User: The target is a DUF6258 family protein from Enterobacteriaceae: MFDRIYLGDRAIKKIEFDLWSKQIRIQVNLISRIAYGTTEWIFYDNEDLEDGYLVFLDVSFFNITPNGSIPDDYIISIITDNVNVEYFESTIVAVGQIPNTNSGDIDNIGECQIFIRYKHSWIENKFKEKIIE

My starting design is a 71-residue minibinder: QSRREIIEEALAKYETIEDLDAAIADLEAQIQAVEDSPKDGPGRAYRSDLLPHLPIHLRRTKAKKRKLLKQ

Predicted starting complex, target first:
């Protein structure tokens, strides 16, 4: 579950779709974790995951708003809701390139949102090995 | 002052292609220094503190260079 991770001031490197398996992996440049069995954050130690993945399984919906946004800047937050015990919905708020109808404005940077509906999730290290809590 | 604001202020000071090329080279060198630092040693706090900000600064600097080259 994503309630034991810290993503503030991190950035998305890749979004990978495995469409036939209904999986999405979001690679983040650094994921910090709360140590198992505690409520305290431990930053900058062996529990940090460089280039780790947020893994979403049994994905049924994916969207980025505004349409056409590229979330290539800072991550602001991730909020996850359990909907009627049937599935989860996560909203990742990020900074990135926002669509602009004026073709001369290259630096249209603003907030965008990634929305994913899924049934299961976990974290993987950069080698795609599942992290067990 | 936020890291986003610090980067925006630095970008506003780059006015020529020469300024941008110098900034890009400097940022690439800093990123390489962070990548070369020990992952499990005393430098890990330095590495983790700098890692998310440098790539964003570099990408935004390169974007400004592309904008100027199109003028």
């Amino acid at each position: 579950m994503f309630d034991r991770i810290y993503l503030g001031d991190r950035a998305i490197k890749k979004i990978e779709f495995d469409l036939w398996s209904k999986q999405i992996r979001i690679q983040v440049n650094l994921i910090s974790r709360i140590a198992y069995g505690t409520t305290e954050w431990i930053f900058y130690d062996n529990e940090d995951l460089e280039d780790g993945y947020l893994v979403f399984l049994d994905v049924s919906f994916f969207n980025i708003t505004p349409n056409g946004s590229i979330p290539d800047d800072y991550i602001i937050s991730i909020i996850t809701d359990n909907v009627n015990v049937e599935y989860f919905e996560s909203t990742i708020v990020a900074v990135g390139q926002i669509p602009n109808t004026n073709s001369g404005d290259i630096d249209n940077i603003g907030e965008c949102q990634i929305f994913i509906r899924y049934k299961h999730s976990w974290i993987e290290n950069k080698f795609k090995e599942k992290i067990i809590e | 002052q936020s890291r986003r604001e610090i980067i925006e202020e630095a970008l506003a000071k780059y006015e020529t292609i020469e300024d941008l090329d110098a900034a890009i080279a400097d940022l690439e060198a800093q990123i390489q220094a962070v990548e070369d630092s020990p992952k499990d040693g005393p430098g890990r706090a330095y590495r983790s503190d700098l890692l998310p900000h440098l790539p964003i600064h570099l990408r935004r600097t390169k974007a400004k260079k592309r904008k100027l080259l199109k003028q």

Where do they meet?

Advisor: All structures and outcomes here are computed, not measured. The binder's third helix lies across a largely acidic patch of loops and strands. Binder R44 and S48 rest against target Y44, and binder H53 and I56 against target Y74. Binder R47, R59 and R60 form salt bridges with the target acids E50, D72 and D73.

User: What does R47K do?

Advisor: The predicted effect is neutral, so R47 stays. Lysine drops the salt bridge to target E50, but binder R44 picks one up, which may compensate.

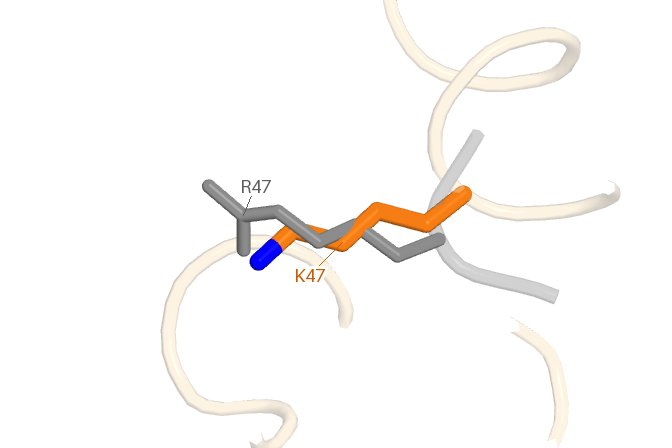
R47K, with the old binder laid onto the new pose, shows the old side chain in gray and the new in orange; target residues, blue in close-ups, are too distant to draw. In every panel, a dashed line is a polar contact in that particular model; the text follows the consensus of the predictions, so the two can differ.

User: And I56H?

Advisor: It is expected to hurt. Isoleucine sits against target D73 and Y74, whereas with the more polar histidine the binder cannot be placed reliably.

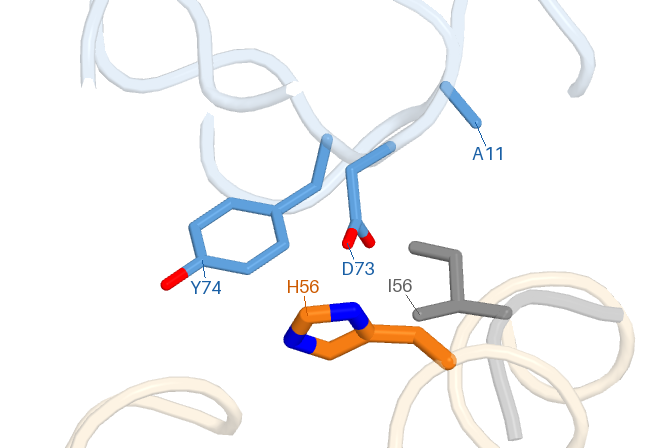
I56H beside target A11, D73 and Y74.

User: What about I56F?

Advisor: The predicted effect is again negative, and the pose is uncertain. Phenylalanine is hydrophobic too, so size or shape probably matters beside target Y74.

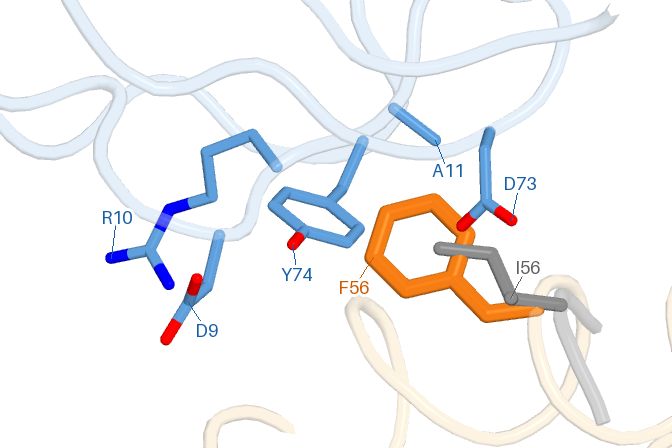
I56F with target D9, R10, A11, D73 and Y74.

User: How does P52H+I56D fare?

Advisor: This pair is expected to hurt. Binder P52 only grazes target D9, R10, N29 and Y74, and the mutant has no dependable pose. Aspartate may be repelled by target D73, though either mutation could be responsible.

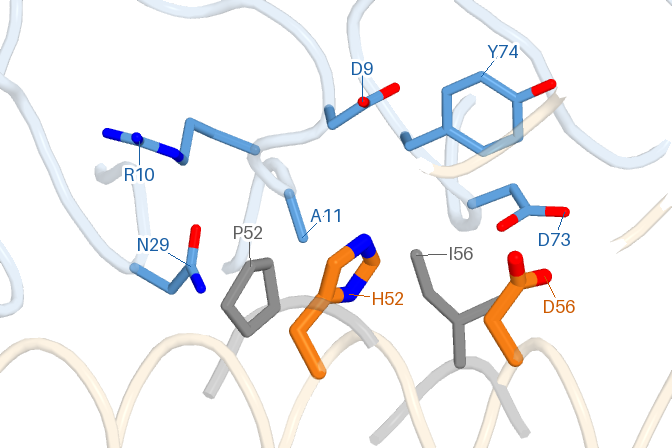
P52H+I56D near target R10, N29, D73 and Y74.

User: What happens with G43N?

Advisor: The predicted effect is positive, making this the best design so far. Neither residue keeps a target contact, but binder P52 now meets target L30, I56 meets target A11, and R60 meets target Y74. Replacing a flexible glycine may adjust how helix 3 sits.

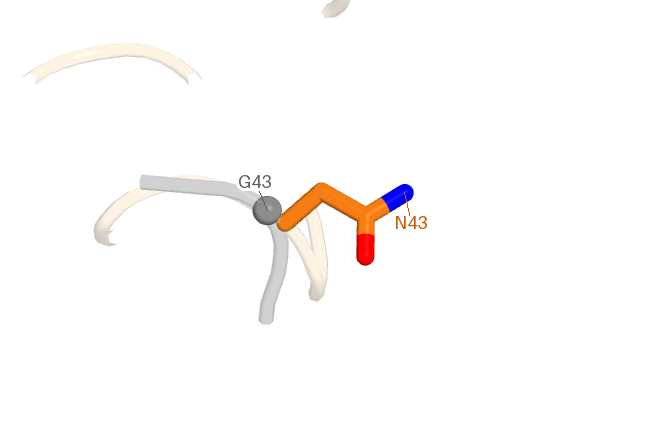
G43N, with no target residue near enough to draw.

User: Suppose I add H53Y.

Advisor: That is expected to hurt. Histidine lies against target Y74 and hydrogen-bonds to it. The longer tyrosine touches target D9 instead, apparently a poor exchange.

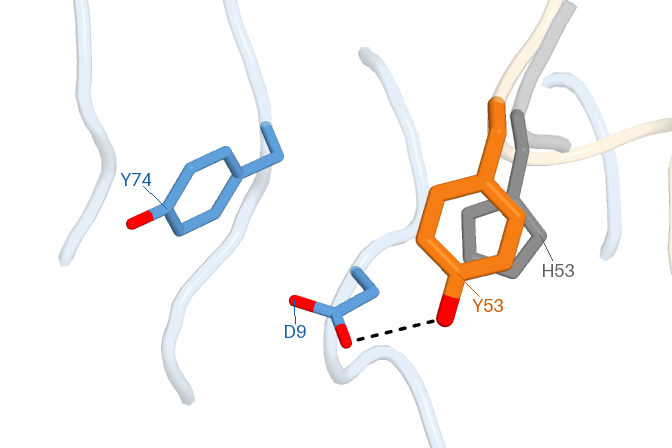
H53Y with target D9 and Y74.

User: And P52G?

Advisor: It is expected to help greatly, and is carried forward with G43N. Proline contacts target R10 and L30, with a backbone hydrogen bond to target N29; glycine only brushes target A11 and N29. Elsewhere, binder R3 gains a backbone hydrogen bond to target D9 and binder R44 bonds to the backbone of target D48, while binder R47 loses its salt bridge. Removing a proline from the helix may let the binder settle differently.

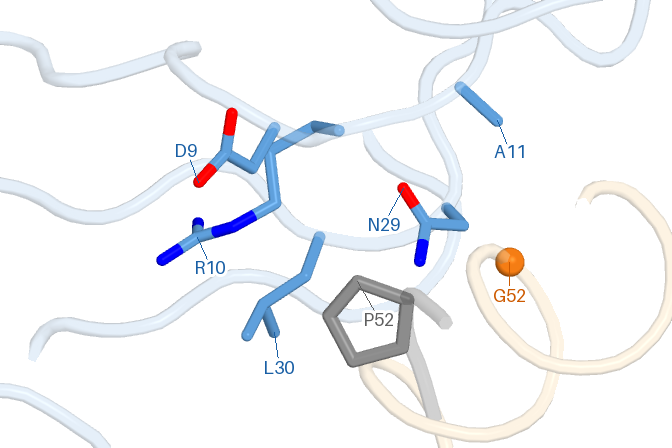
P52G among target R10, A11, N29 and L30.

User: What about H53F+P55Q?

Advisor: The predicted effect is negative. In the best design so far, neither position holds a lasting target contact, and the replacements make none. Binder R3 and R44 lose their new hydrogen bonds, suggesting an indirect cost.

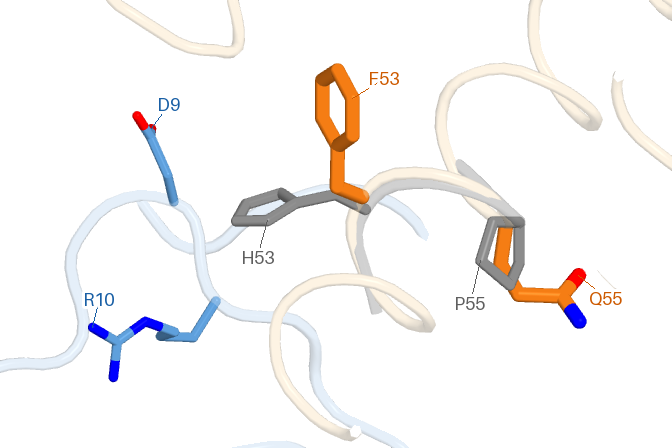
H53F+P55Q with target D9 and R10.

User: What does A45P do?

Advisor: It is expected to hurt. Both residues nestle against target L30, Y44 and D48, so local contacts do not explain it. Binder R3 and R44 again lose their bonds to target D9 and D48.

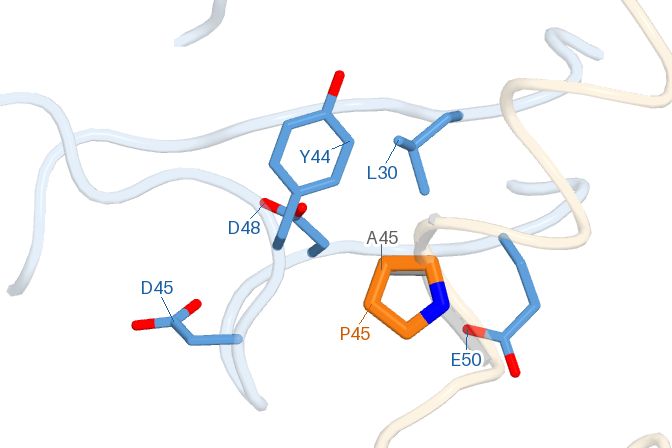
A45P beside target L30, Y44 and D48.

User: And G52F+I56L?

Advisor: The predicted effect is strongly negative. Phenylalanine presses against target R10, A11, N29 and Y74, and leucine keeps isoleucine's partners, but binder S48 loses its hydrogen bonds to target N29. The ring may wedge the helix away, although leucine could contribute.

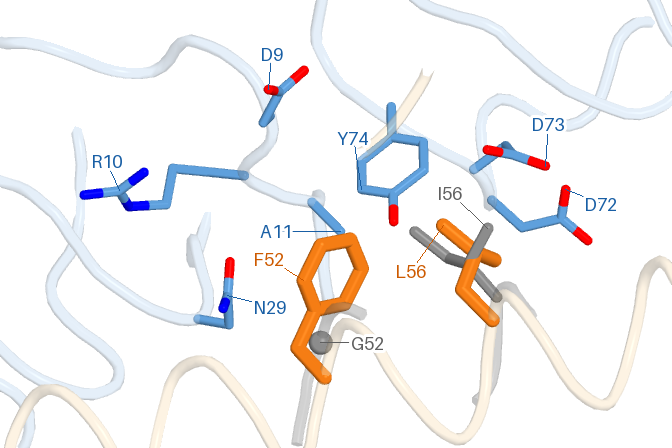
G52F+I56L with target R10, A11, N29, D73 and Y74.

User: How about D49V+I56L?

Advisor: This mutant is expected to hurt badly. Binder D49 forms a salt bridge with target R10 and hydrogen bonds with target Y44 and N29; valine offers only packing against target R10 and L30. Losing that polar network is a plausible cause, but I56L is never tested alone.

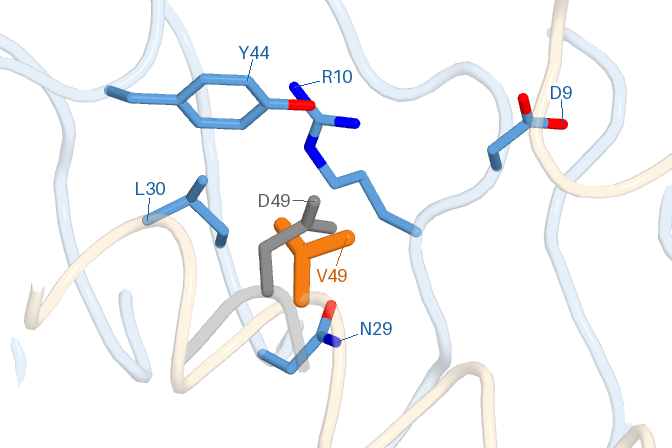
D49V among target R10, N29, L30 and Y44.

User: What comes of R4F+A45M?

Advisor: A negative effect is predicted. In helix 1, phenylalanine keeps arginine's contact with target Y74 but cannot replace its salt bridge to target D9. Methionine touches the same residues as alanine. The lost charge, the added bulk or both may matter.

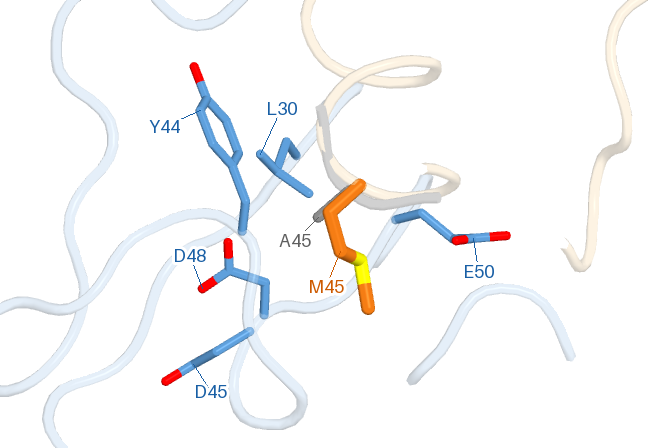
A45M beside target L30, Y44 and D48.

User: And R60Y?

Advisor: It is expected to hurt considerably. Tyrosine hydrogen-bonds to target D73 and leans on it and target I109, but the salt bridge is gone. This acidic spot seems to favor positive charge over extra packing.

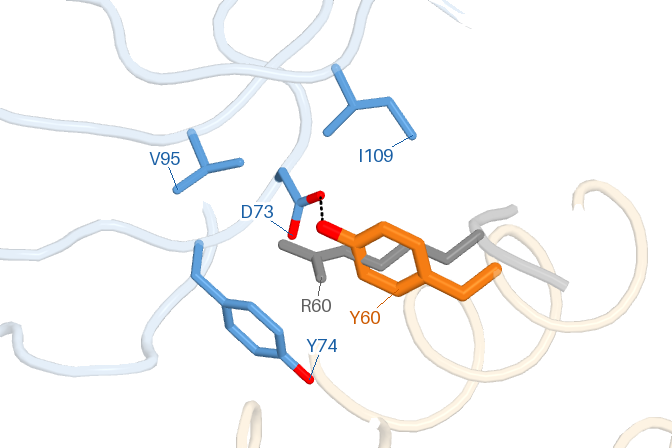
R60Y with target D73, Y74, V95 and I109.

User: What about L51Y?

Advisor: Its predicted effect is negative. Leucine just skims target N29, and tyrosine finds no stable partner. Binder R3 lets go of target D9, though the contacts do not show why.

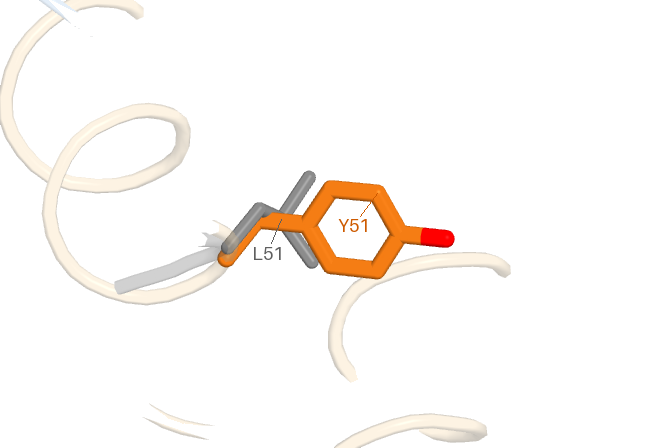
L51Y, with no target residue within drawing range.

User: How does Y46R+S48D do?

Advisor: The predicted effect is strongly negative, with no trustworthy pose. Binder Y46 had rested on target Y44, while S48 hydrogen-bonded to target N29 and touched target E50. Losing an aromatic contact and placing an acid beside another acid could both contribute.

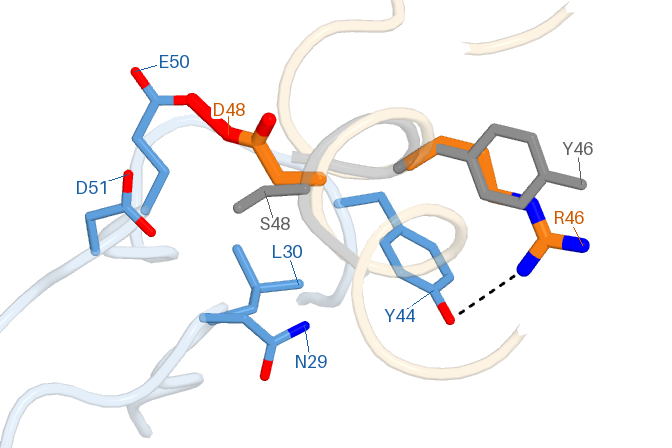
Y46R+S48D near target N29, Y44 and E50.

User: And G52Y?

Advisor: It is expected to hurt a great deal. Tyrosine reaches target A11, K13 and N29, but binder R3 and R44 lose contacts with target D9, D48 and E50. Along with the proline and phenylalanine results, this suggests that bulk here disturbs the wider interface.

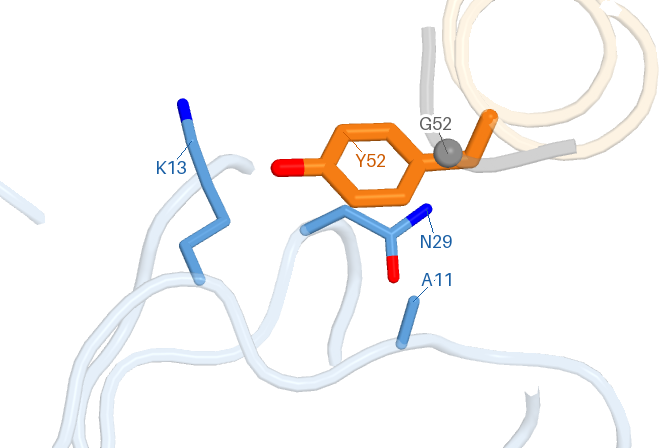
G52Y against target A11, K13 and N29.

User: What about R3I+A45P?

Advisor: The pair is expected to help, and becomes the best design so far. Isoleucine gives up arginine's contacts with target D9 and only grazes target Y44, while proline keeps alanine's partners. Binder H53 and H57 now close against target Y74, H57 with a hydrogen bond, which may explain the gain. Since A45P alone is unfavorable, R3I makes the difference alongside proline; its effect alone is unknown.

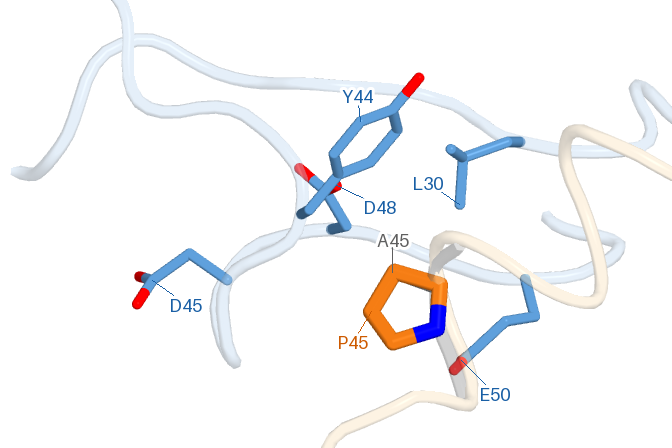
A45P with target L30, Y44 and D48.

User: What does R4N do?

Advisor: The predicted effect is strongly negative. Asparagine still touches target Y74 but loses the salt bridge to target D9, and binder H53 and H57 lose their hydrogen bonds to target Y74. As with R4F+A45M, the long, charged arginine appears to be missed.

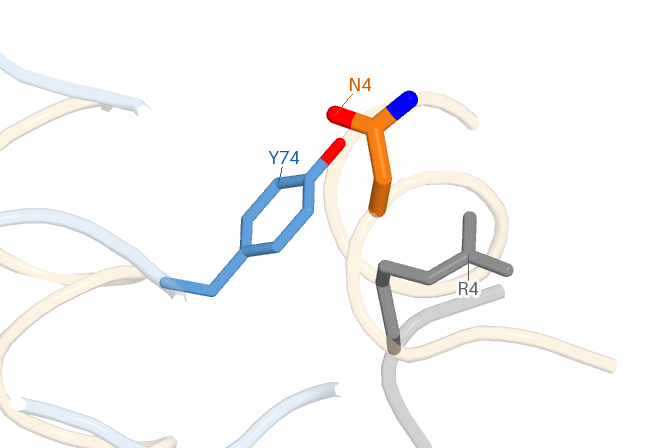
R4N beside target Y74, with the old binder laid onto the new pose.

User: Which design is best overall?

Advisor: R3I+G43N+A45P+P52G is predicted to bind far better than the start, with a confidently modelled interface: QSIREIIEEALAKYETIEDLDAAIADLEAQIQAVEDSPKDGPNRPYRSDLLGHLPIHLRRTKAKKRKLLKQ

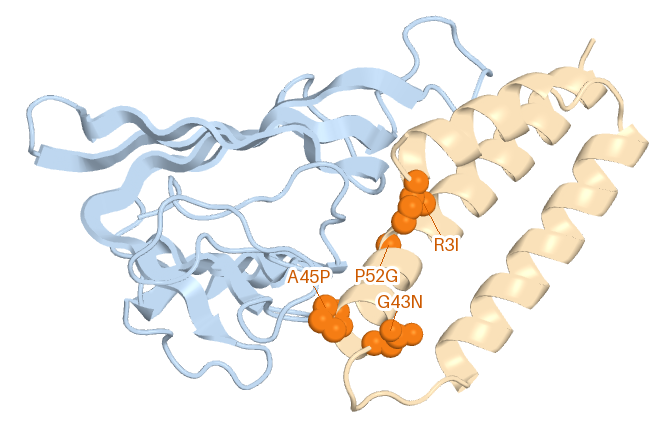
The whole final complex, with the target pale blue, the binder pale orange and side chains that differ from the start as orange spheres.

User: What does this target want from a binder?

Advisor: The predictions favor positive side chains facing its acids, especially binder R4 at target D9 and R60 at target D73. Binder R44, R66 and K70 also pair with target E50, D107 and D105, respectively, though no mutation tests them.

Along helix 3, they favor a small polar S48 at target N29, an acidic D49 at target R10, and a branched hydrophobic I56 at target D73 and Y74. Binder P45 and Y46 cover target Y44, with proline favored only alongside R3I, and binder H53 and H57 hydrogen-bond to target Y74. The evidence for binder positions 46, 48 and 49 comes from paired mutations.

The predictions also favor glycine at binder position 52. They argue against bulk there, rings at 56, tyrosine at 51 or 53, and trading the salt bridges at 4 and 60 for neutral contacts.